Designing a minibinder against a DUF4197 domain-containing protein from Sphingomonadaceae

Target sequence: MQAVGRRAVLAGFLATGVMALPGCTTIGRPSYTDIIENLLMLSSQRAFARLTQPDGFWDSQVARINMPVLFGRPGSVAQKVFRSPLFKEKLQRELNRIAEDGARVAAPIVYDAVRSLTVTDALALLRGGDTSATTFLRQSMGSGLVNAMIPELDRVMRMAEDPILNTAVNALTGVNMADAAHALALEADNAIWYEIGAQEADIRAHPESTNDGALIAALKLAKGI

Starting binder, 85 residues: SESEIVKEYYENAKKIAKDFVDENKDFYDSEALKEQTYLLRIIGQLNHYIEIAKREGFSEESINEIKEIRKEVEKEAEKVVEESQ

Folding the sequences together gives this model.
């Protein structure tokens, strides 16, 4: 029976951290690079676990999406209607629901980026601010999430059955629908990174919640206090 | 004639908008939201008719007539928004 060969995807990184236990010889001891990758993987997994649930964006203190800029074009009558109190609330709520579909596309892409991340100064990231690792990962990915989410968000918006979203999309028929999907993807990208950063900050504040001894020790050492 | 087609465009836009709103009548929390939705759907349909009219080679006079109808509907939509604030 190959218990080591059965490392489930959900448990793979966390299982490798246990090797720090014995004696005088420490082959396989986690590096600071491994610690950063574990921190980012856990932060991302917690973020996407939340954001892909019903109301995950809407109920988040940091990830709720505001109206995209394109729905707010200056001077248009459609803009005035979209900004009206009743229409705006319903449209905003529906856009946050659609962002859950964007997050489902984004999750595996972020996980792959964490696994392939090249870090030249992992200790600096550990000793940086509460979201320093997230900021580094986001910078390394550039426009990658935005570009990946656009096709799914375009598809969901075009097929919208919600009366408010359908009406908003229909009212903008003289505007490029791809521009609307791009604007929502930009907002969803910001929201996703804010949530990942919030999860990193929470892990740094409560490292014991990870049950990863090497990560706990590294995070306590990085506080230097 | 193009003028008769423009009148049909507007009557069809109103019918399509009414049918949409009536089909979804239980969704609307207020008469203001319902009326805003109705007027926006007319505007959207008129935008489509302007594009169709251009492709079908309608005169600029006929296309402008559709645009003037849209402008009047836009004025009503703006009024409804102002009254609901």
């Amino acid at each position: 029976m190959q218990a080591v060969g059965r490392r489930a995807v959900l448990a793979g990184f966390l299982a490798t951290g246990v090797m720090a236990l014995p004696g005088c010889t420490t082959i396989g001891r986690p590096s600071y690079t491994d610690i950063i990758e574990n921190l980012l993987m856990l932060s991302s997994q917690r973020a996407f676990a939340r954001l892909t649930q019903p109301d995950g964006f809407w109920d988040s203190q940091v990830a709720r999406i505001n109206m995209p800029v394109l729905f707010g074009r200056p001077g248009s009558v459609a803009q005035k209607v979209f900004r009206s109190p009743l229409f705006k609330e319903k449209l905003q709520r529906e856009l946050n629901r659609i962002a859950e579909d964007g997050a489902r596309v984004a999750a595996p892409i972020v996980y792959d980026a964490v696994r392939s991340l090249t870090v030249t100064d992992a200790l600096a990231l550990l000793r940086g601010g509460d979201t320093s690792a997230t900021t580094f990962l986001r910078q390394s990915m550039g426009s990658g999430l935005v570009n990946a989410m656009i096709p799914e968000l375009d598809r969901v918006m075009r097929m919208a059955e919600d009366p408010i979203l359908n009406t908003a999309v229909n009212a903008l028929t003289g505007v490029n629908m791809a521009d609307a999907a791009h604007a929502l993807a930009l907002e969803a990208d910001n929201a996703i990174w804010y949530e990942i950063g919030a999860q990193e900050a929470d892990i740094r504040a409560h490292p014991e919640s990870t049950n990863d001894g090497a990560l706990i020790a590294a995070l306590k050492l990085a506080k230097g206090i | 004639s193009e003028s008769e087609i423009v009148k049909e465009y507007y009557e069809n836009a109103k019918k399509i908008a009414k049918d949409f709103v009536d089909e979804n009548k239980d969704f609307y929390d207020s008469e203001a939201l319902k009326e805003q939705t109705y007027l926006l759907r007319i505007i959207g349909q008129l935008n489509h008719y302007i594009e169709i009219a251009k492709r079908e080679g309608f005169s600029e006079e006929s296309i402008n007539e559709i645009k003037e109808i849209r402008k009047e509907v836009e004025k009503e939509a703006e009024k409804v928004v102002e009254e609901s604030q």

The site spanned two mostly helical stretches of the target, Val77 to Lys90 and Asp162 to Ala171. The binder's second helix lay across its largely hydrophobic middle, with the first helix beside target Pro163 and the third beside target Val77 and Lys80. All structures and binding outcomes here were computed, and none came from an assay.

Step 1. Binder leucine 33 was changed to valine, leucine 40 to phenylalanine and glutamate 78 to arginine. The predicted interaction suffered badly, and the variant could not be placed reliably. Leu33 and Leu40, on the second helix, had covered hydrophobic residues around target Phe87, while Glu78, on the third, had paired with target Lys80. Poorer fit or charge repulsion could have been responsible.

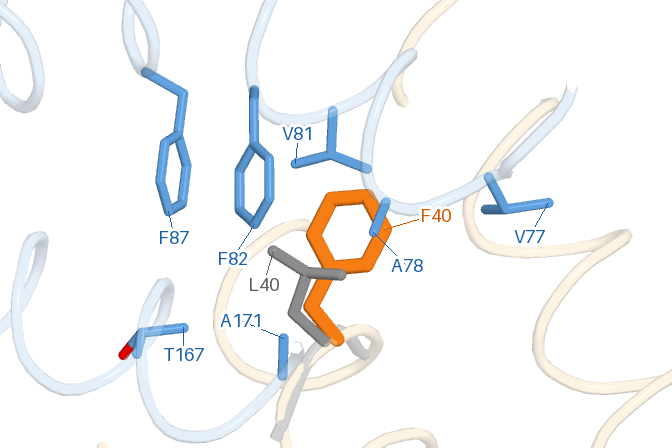
Leucine 40 to phenylalanine, overlaid on the earlier pose, with the old side chain gray, the new one orange and target residues including Val81, Phe82 and Phe87 blue. Throughout, dashed lines are the polar contacts of just the one model drawn; a bond that most other predictions lack is treated as absent in the text.

Step 2. Tyrosine 28, in the binder's first loop, was changed to leucine. Predicted affinity went up sharply. Tyrosine had only grazed target Pro163, whereas leucine settled against target Ile164, suggesting that a smaller aliphatic side chain fitted this patch better. Although binder Arg41 stopped touching target Asn170, this became the current lead.

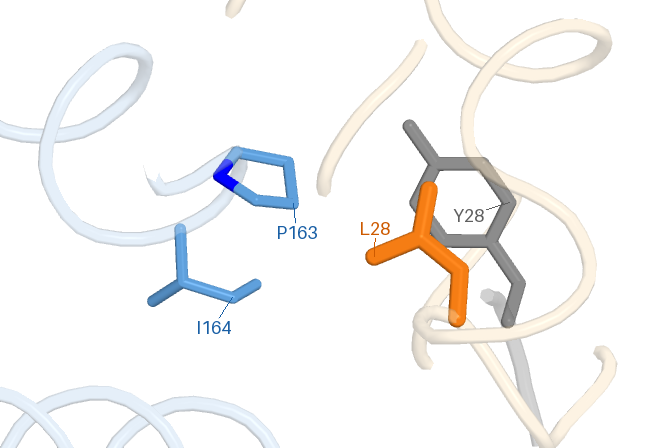
Tyrosine 28 to leucine, beside target Pro163 and Ile164.

Step 3. Glutamate 74, on the third helix, was changed to tyrosine. This binder was predicted to underperform the current lead. The ring kept the contact with target Val77 and also reached Ala78, so the contacts did not explain the decline.

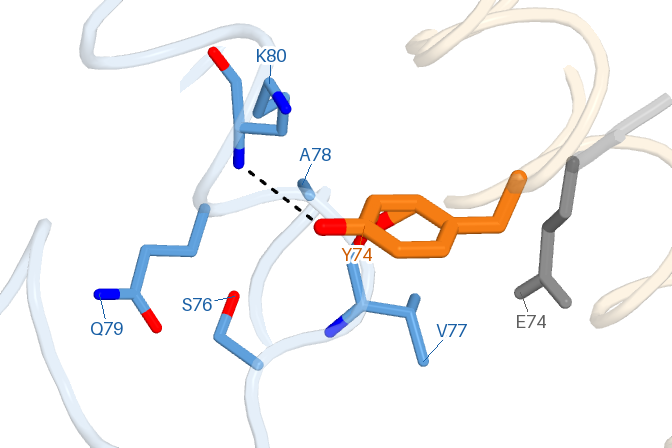
Glutamate 74 to tyrosine, with target Ser76 through Lys80.

Step 4. Changing binder alanine 77 to methionine, also on the third helix, brought a decline in modelled binding. Alanine had just brushed target Val77, while methionine pressed on target Val77 and Val81. However, binder Leu28, Gln36 and Leu40 lost touch with target Ile164, Val81 and Ala78, respectively. The extra bulk may have nudged the binder out of position.

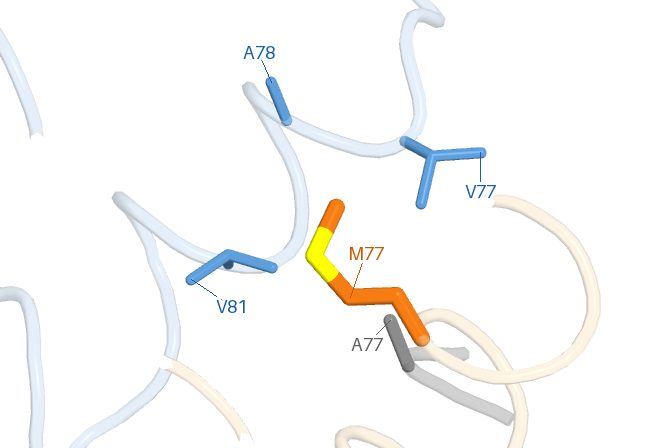
Alanine 77 to methionine, near target Val77, Ala78 and Val81.

Step 5. Along the second helix, glutamine 36 was changed to methionine, threonine 37 to valine and glycine 44 to threonine. The computed interaction benefited. Met36 stayed against target Val81 and replaced a hydrogen bond to target Ser84 with packing. Val37 touched target Thr167 more lightly than threonine had, while Thr44 rested on target Asn170 and Ala171, which glycine had hardly reached. Elsewhere, contacts were both gained and lost. Better nonpolar coverage may have helped, though no single change could be credited. All three entered the current lead.

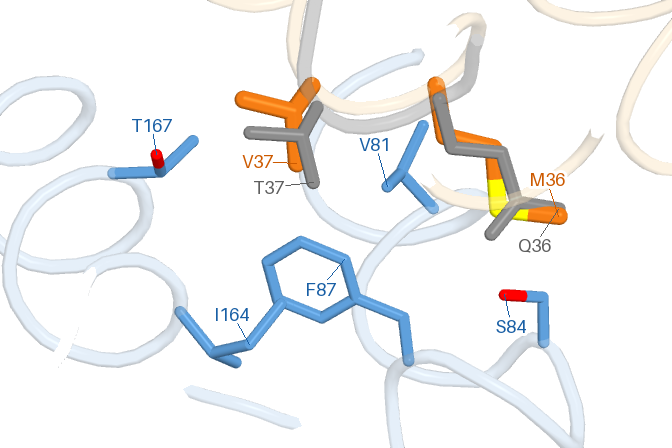
Glutamine 36 to methionine and threonine 37 to valine, with target Val81, Ser84, Phe87, Ile164 and Thr167.

Step 6. On the binder's third helix, isoleucine 66 was changed to leucine, glutamate 74 to glutamine and serine 84 to threonine. Predicted affinity went down steeply. Positions 66 and 84 had no lasting target contact before or after. Gln74 loosened from target Val77, and binder Leu28 and Met36 came away from target Ile164 and Ser84, respectively, perhaps through a shift in the binder's own packing.

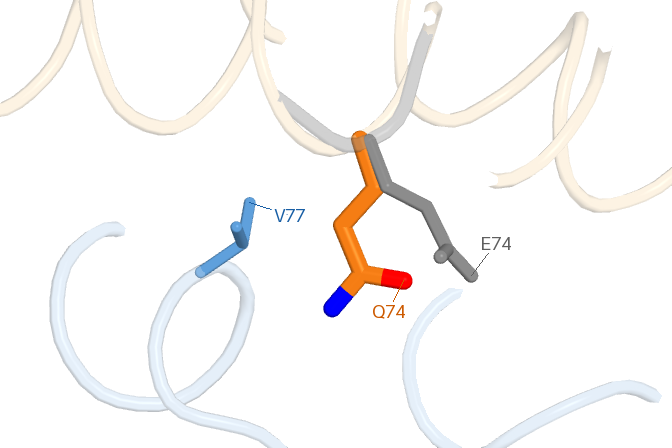
Glutamate 74 to glutamine near target Val77, with the old binder overlaid on the new pose.

Step 7. Methionine 36 was changed to lysine, arginine 41 to leucine and threonine 44 to isoleucine, all on the second helix. This binder was expected to fall far short of the current lead, and no dependable complex emerged. Lysine put a charge where methionine had met target Val81, leucine could not reproduce arginine's hydrogen bonds to target Asn166 and Thr167, and isoleucine added bulk by target Asn170. Any of these might have contributed.

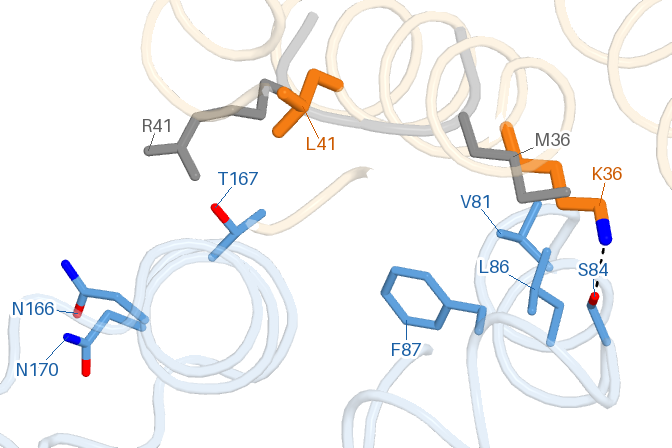
Methionine 36 to lysine and arginine 41 to leucine, with target residues including Val81, Ser84, Asn166 and Thr167.

Step 8. Changing phenylalanine 27 to glutamate, arginine 41 to leucine and glutamate 78 to lysine, one on each helix, gave a large decline in predicted binding. Position 27 still lay against target Pro163. Position 41 lost its hydrogen bonds, however, and position 78 traded its salt bridge with target Lys80 for a meeting of like charges. These polar losses were plausible causes.

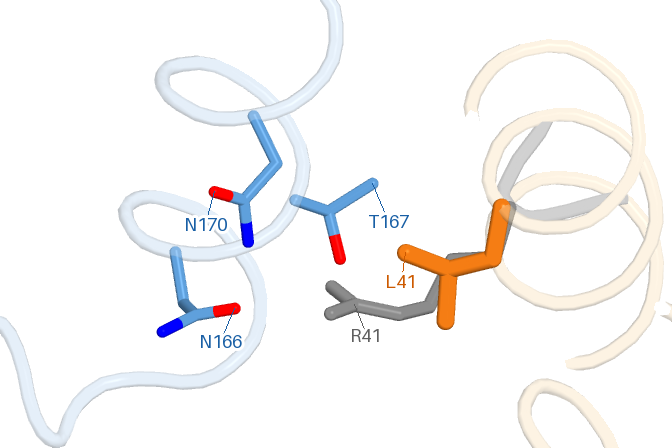
Arginine 41 to leucine, facing target Asn166, Thr167 and Asn170.

Step 9. Glutamate 74 alone was changed to glutamine. The modelled interaction was essentially unaffected, and the change was not kept. Both side chains lay against target Val77, so the charge seemed dispensable. This pointed to the other changes, or the combination, as the trouble in step 6.

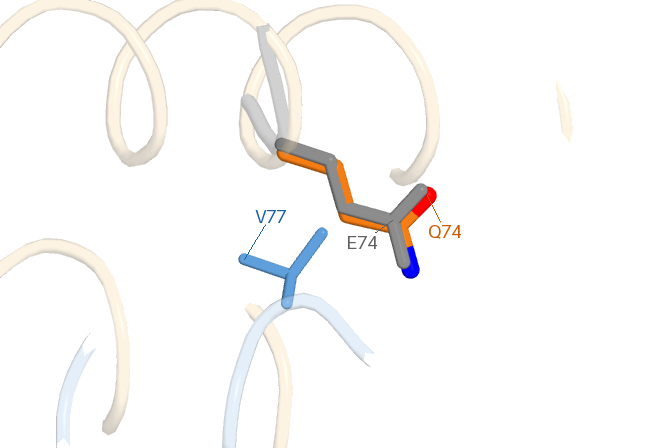
Glutamate 74 to glutamine, beside target Val77.

Step 10. Asparagine 64, on the third helix, was changed to lysine. Predicted affinity stayed about the same. Neither residue made sustained contact with the target, and the current lead was retained.

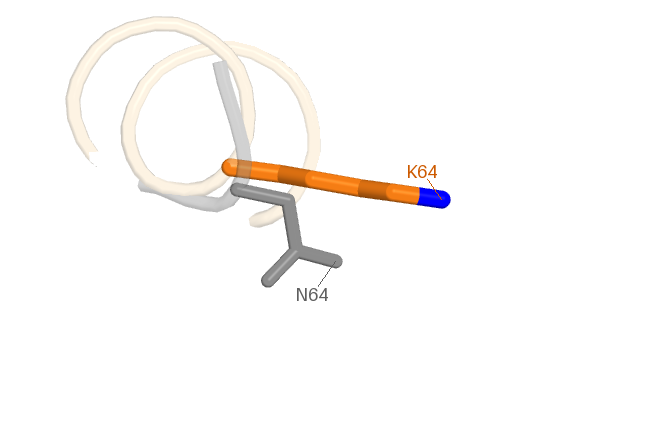
Asparagine 64 to lysine, with no target residue near enough to draw.

Step 11. Phenylalanine 27 was changed to valine, glutamate 31 to proline and glutamate 74 to glutamine. This binder was predicted to outbind the current lead, and replaced it. Val27 remained on target Pro163 and gained a backbone hydrogen bond to target Lys90, while Gln74 remained on target Val77. Binder Val37 closed onto target Phe87, though some packing on target Asn166 and Thr167 was lost. Position 31 stayed clear of the target, but proline may have steadied the start of the second helix. Given step 9, the gain probably involved Val27, Pro31 or both.

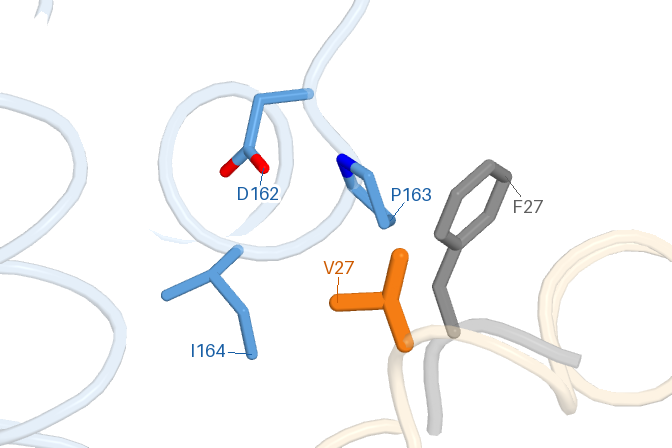
Phenylalanine 27 to valine, with target Asp162, Pro163 and Ile164.

Step 12. Changing arginine 41 to tyrosine produced a decline in computed binding. Arginine had hydrogen-bonded to target Asn166 and Thr167, whereas the ring only skimmed Thr167 and Asn170. This polar patch appeared to prefer a long, flexible hydrogen-bond donor.

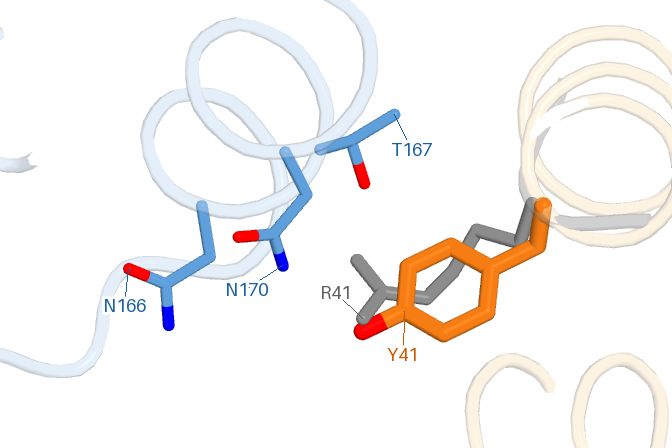
Arginine 41 to tyrosine, near target Asn166, Thr167 and Asn170.

Step 13. Phenylalanine 20 was changed to leucine, aspartate 29 to glutamate and leucine 33 to serine. The predicted interaction suffered severely, leaving the binder's placement uncertain. Phe20, on the first helix, had rested on target Pro163, loop residue Asp29 had formed a salt bridge with target Lys90, and Leu33 had covered target Phe87, Lys90 and Ile164. Small, polar serine was a likely culprit, but was not tested alone.

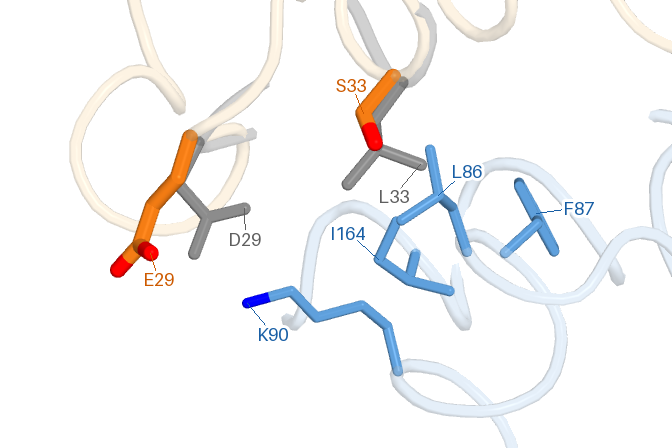
Leucine 33 to serine and aspartate 29 to glutamate, overlaid on the earlier pose with target Leu86, Phe87, Lys90 and Ile164.

Step 14. Binder valine 27 was changed to alanine, leucine 40 to glutamate and valine 81 to isoleucine. Predicted affinity fell a long way, with no trustworthy bound structure. The valines had touched target Pro163 and Val81, and Leu40 had sat among target Ala78, Val81, Thr167 and Ala171. Burying a carboxylate there was probably costly, although the other changes may also have mattered.

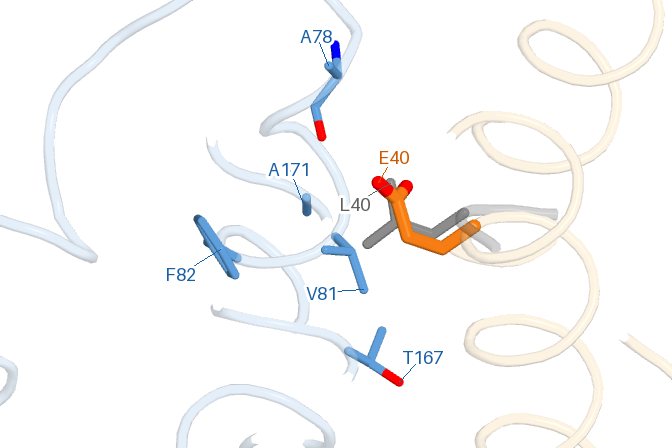
Leucine 40 to glutamate, among target Ala78, Val81, Phe82, Thr167 and Ala171.

Step 15. Arginine 41 alone was changed to leucine. This binder was predicted to trail the current lead. Leucine leaned on target Thr167, but the hydrogen bonds to it and to Asn166 were gone. Together with step 12, this suggested that those bonds were worth keeping.

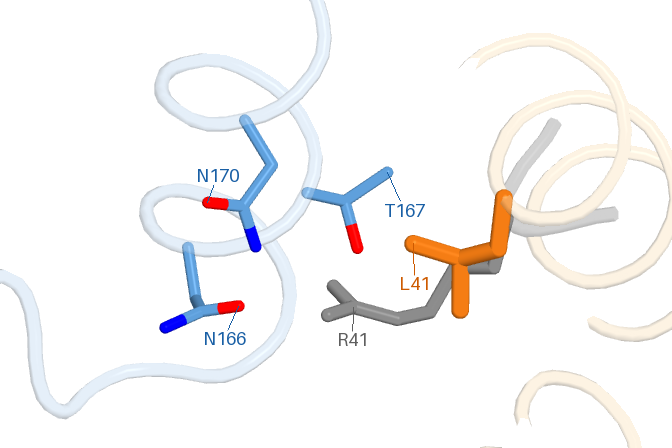
Arginine 41 to leucine, with target Asn166, Thr167 and Asn170.

Step 16. Changing only methionine 36 to lysine caused a large drop in predicted binding, and the complex could no longer be modelled reliably. Methionine had lain against target Val81 and Ser84. Since neutral glutamine had also been accommodated, the likely problem was charge beside a hydrophobic surface. This change could by itself have accounted for step 7.

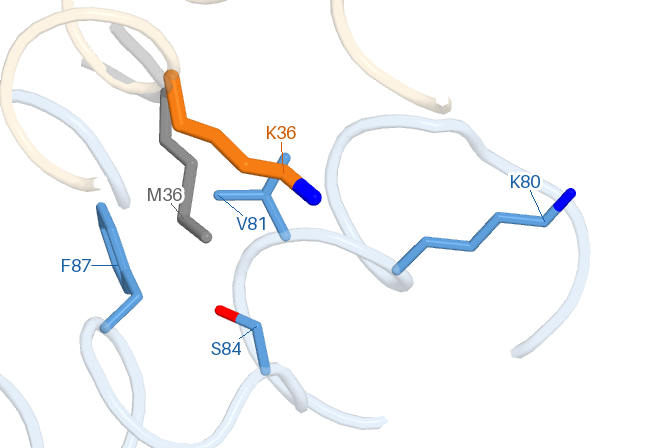
Methionine 36 to lysine, overlaid on the earlier pose with target Lys80, Val81, Ser84 and Phe87.

The best design came from step 11 and was predicted to bind far better than the start. It carried Leu28 from step 2, Met36, Val37 and Thr44 from step 5, and Val27, Pro31 and Gln74 from step 11.

Final sequence: SESEIVKEYYENAKKIAKDFVDENKDVLDSPALKEMVYLLRIITQLNHYIEIAKREGFSEESINEIKEIRKEVQKEAEKVVEESQ

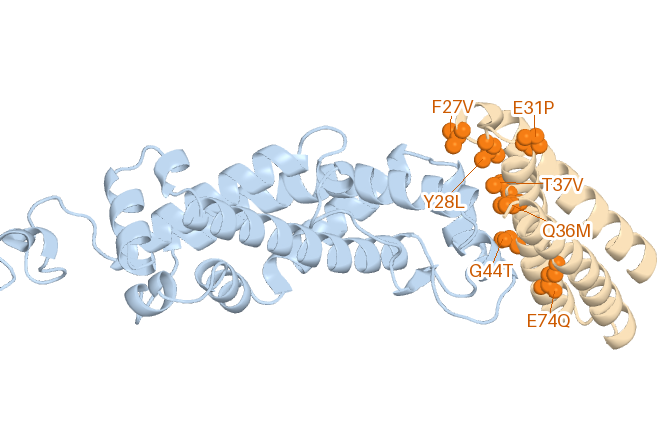
The final complex, with the target pale blue, the binder pale orange and side chains that differ from the start as orange spheres.

Overall, the predictions favored an aliphatic face on the binder's second helix, with Leu33, Met36, Val37 and Leu40 covering the surface around target Val81, Phe87 and Ile164. Binder Leu28, against target Ile164, gave the clearest individual gain, while Phe20, Asn24 and Val27 gathered around target Pro163. At the edges, the favored design offered polar partners: Arg41 for target Asn166 and Thr167, Thr44 beside target Asn170, and acidic Asp29 and Glu78 for target Lys90 and Lys80. Among these binder positions, only 28, 36 and 41 were ever changed alone.

The predictions disfavored lysine at binder position 36, leucine or tyrosine at 41, and added bulk at 74 or 77, even when it made new contacts. Less directly, grouped changes argued against shrinking Leu33, putting a ring or a charge at 40, or reversing the charge at 78.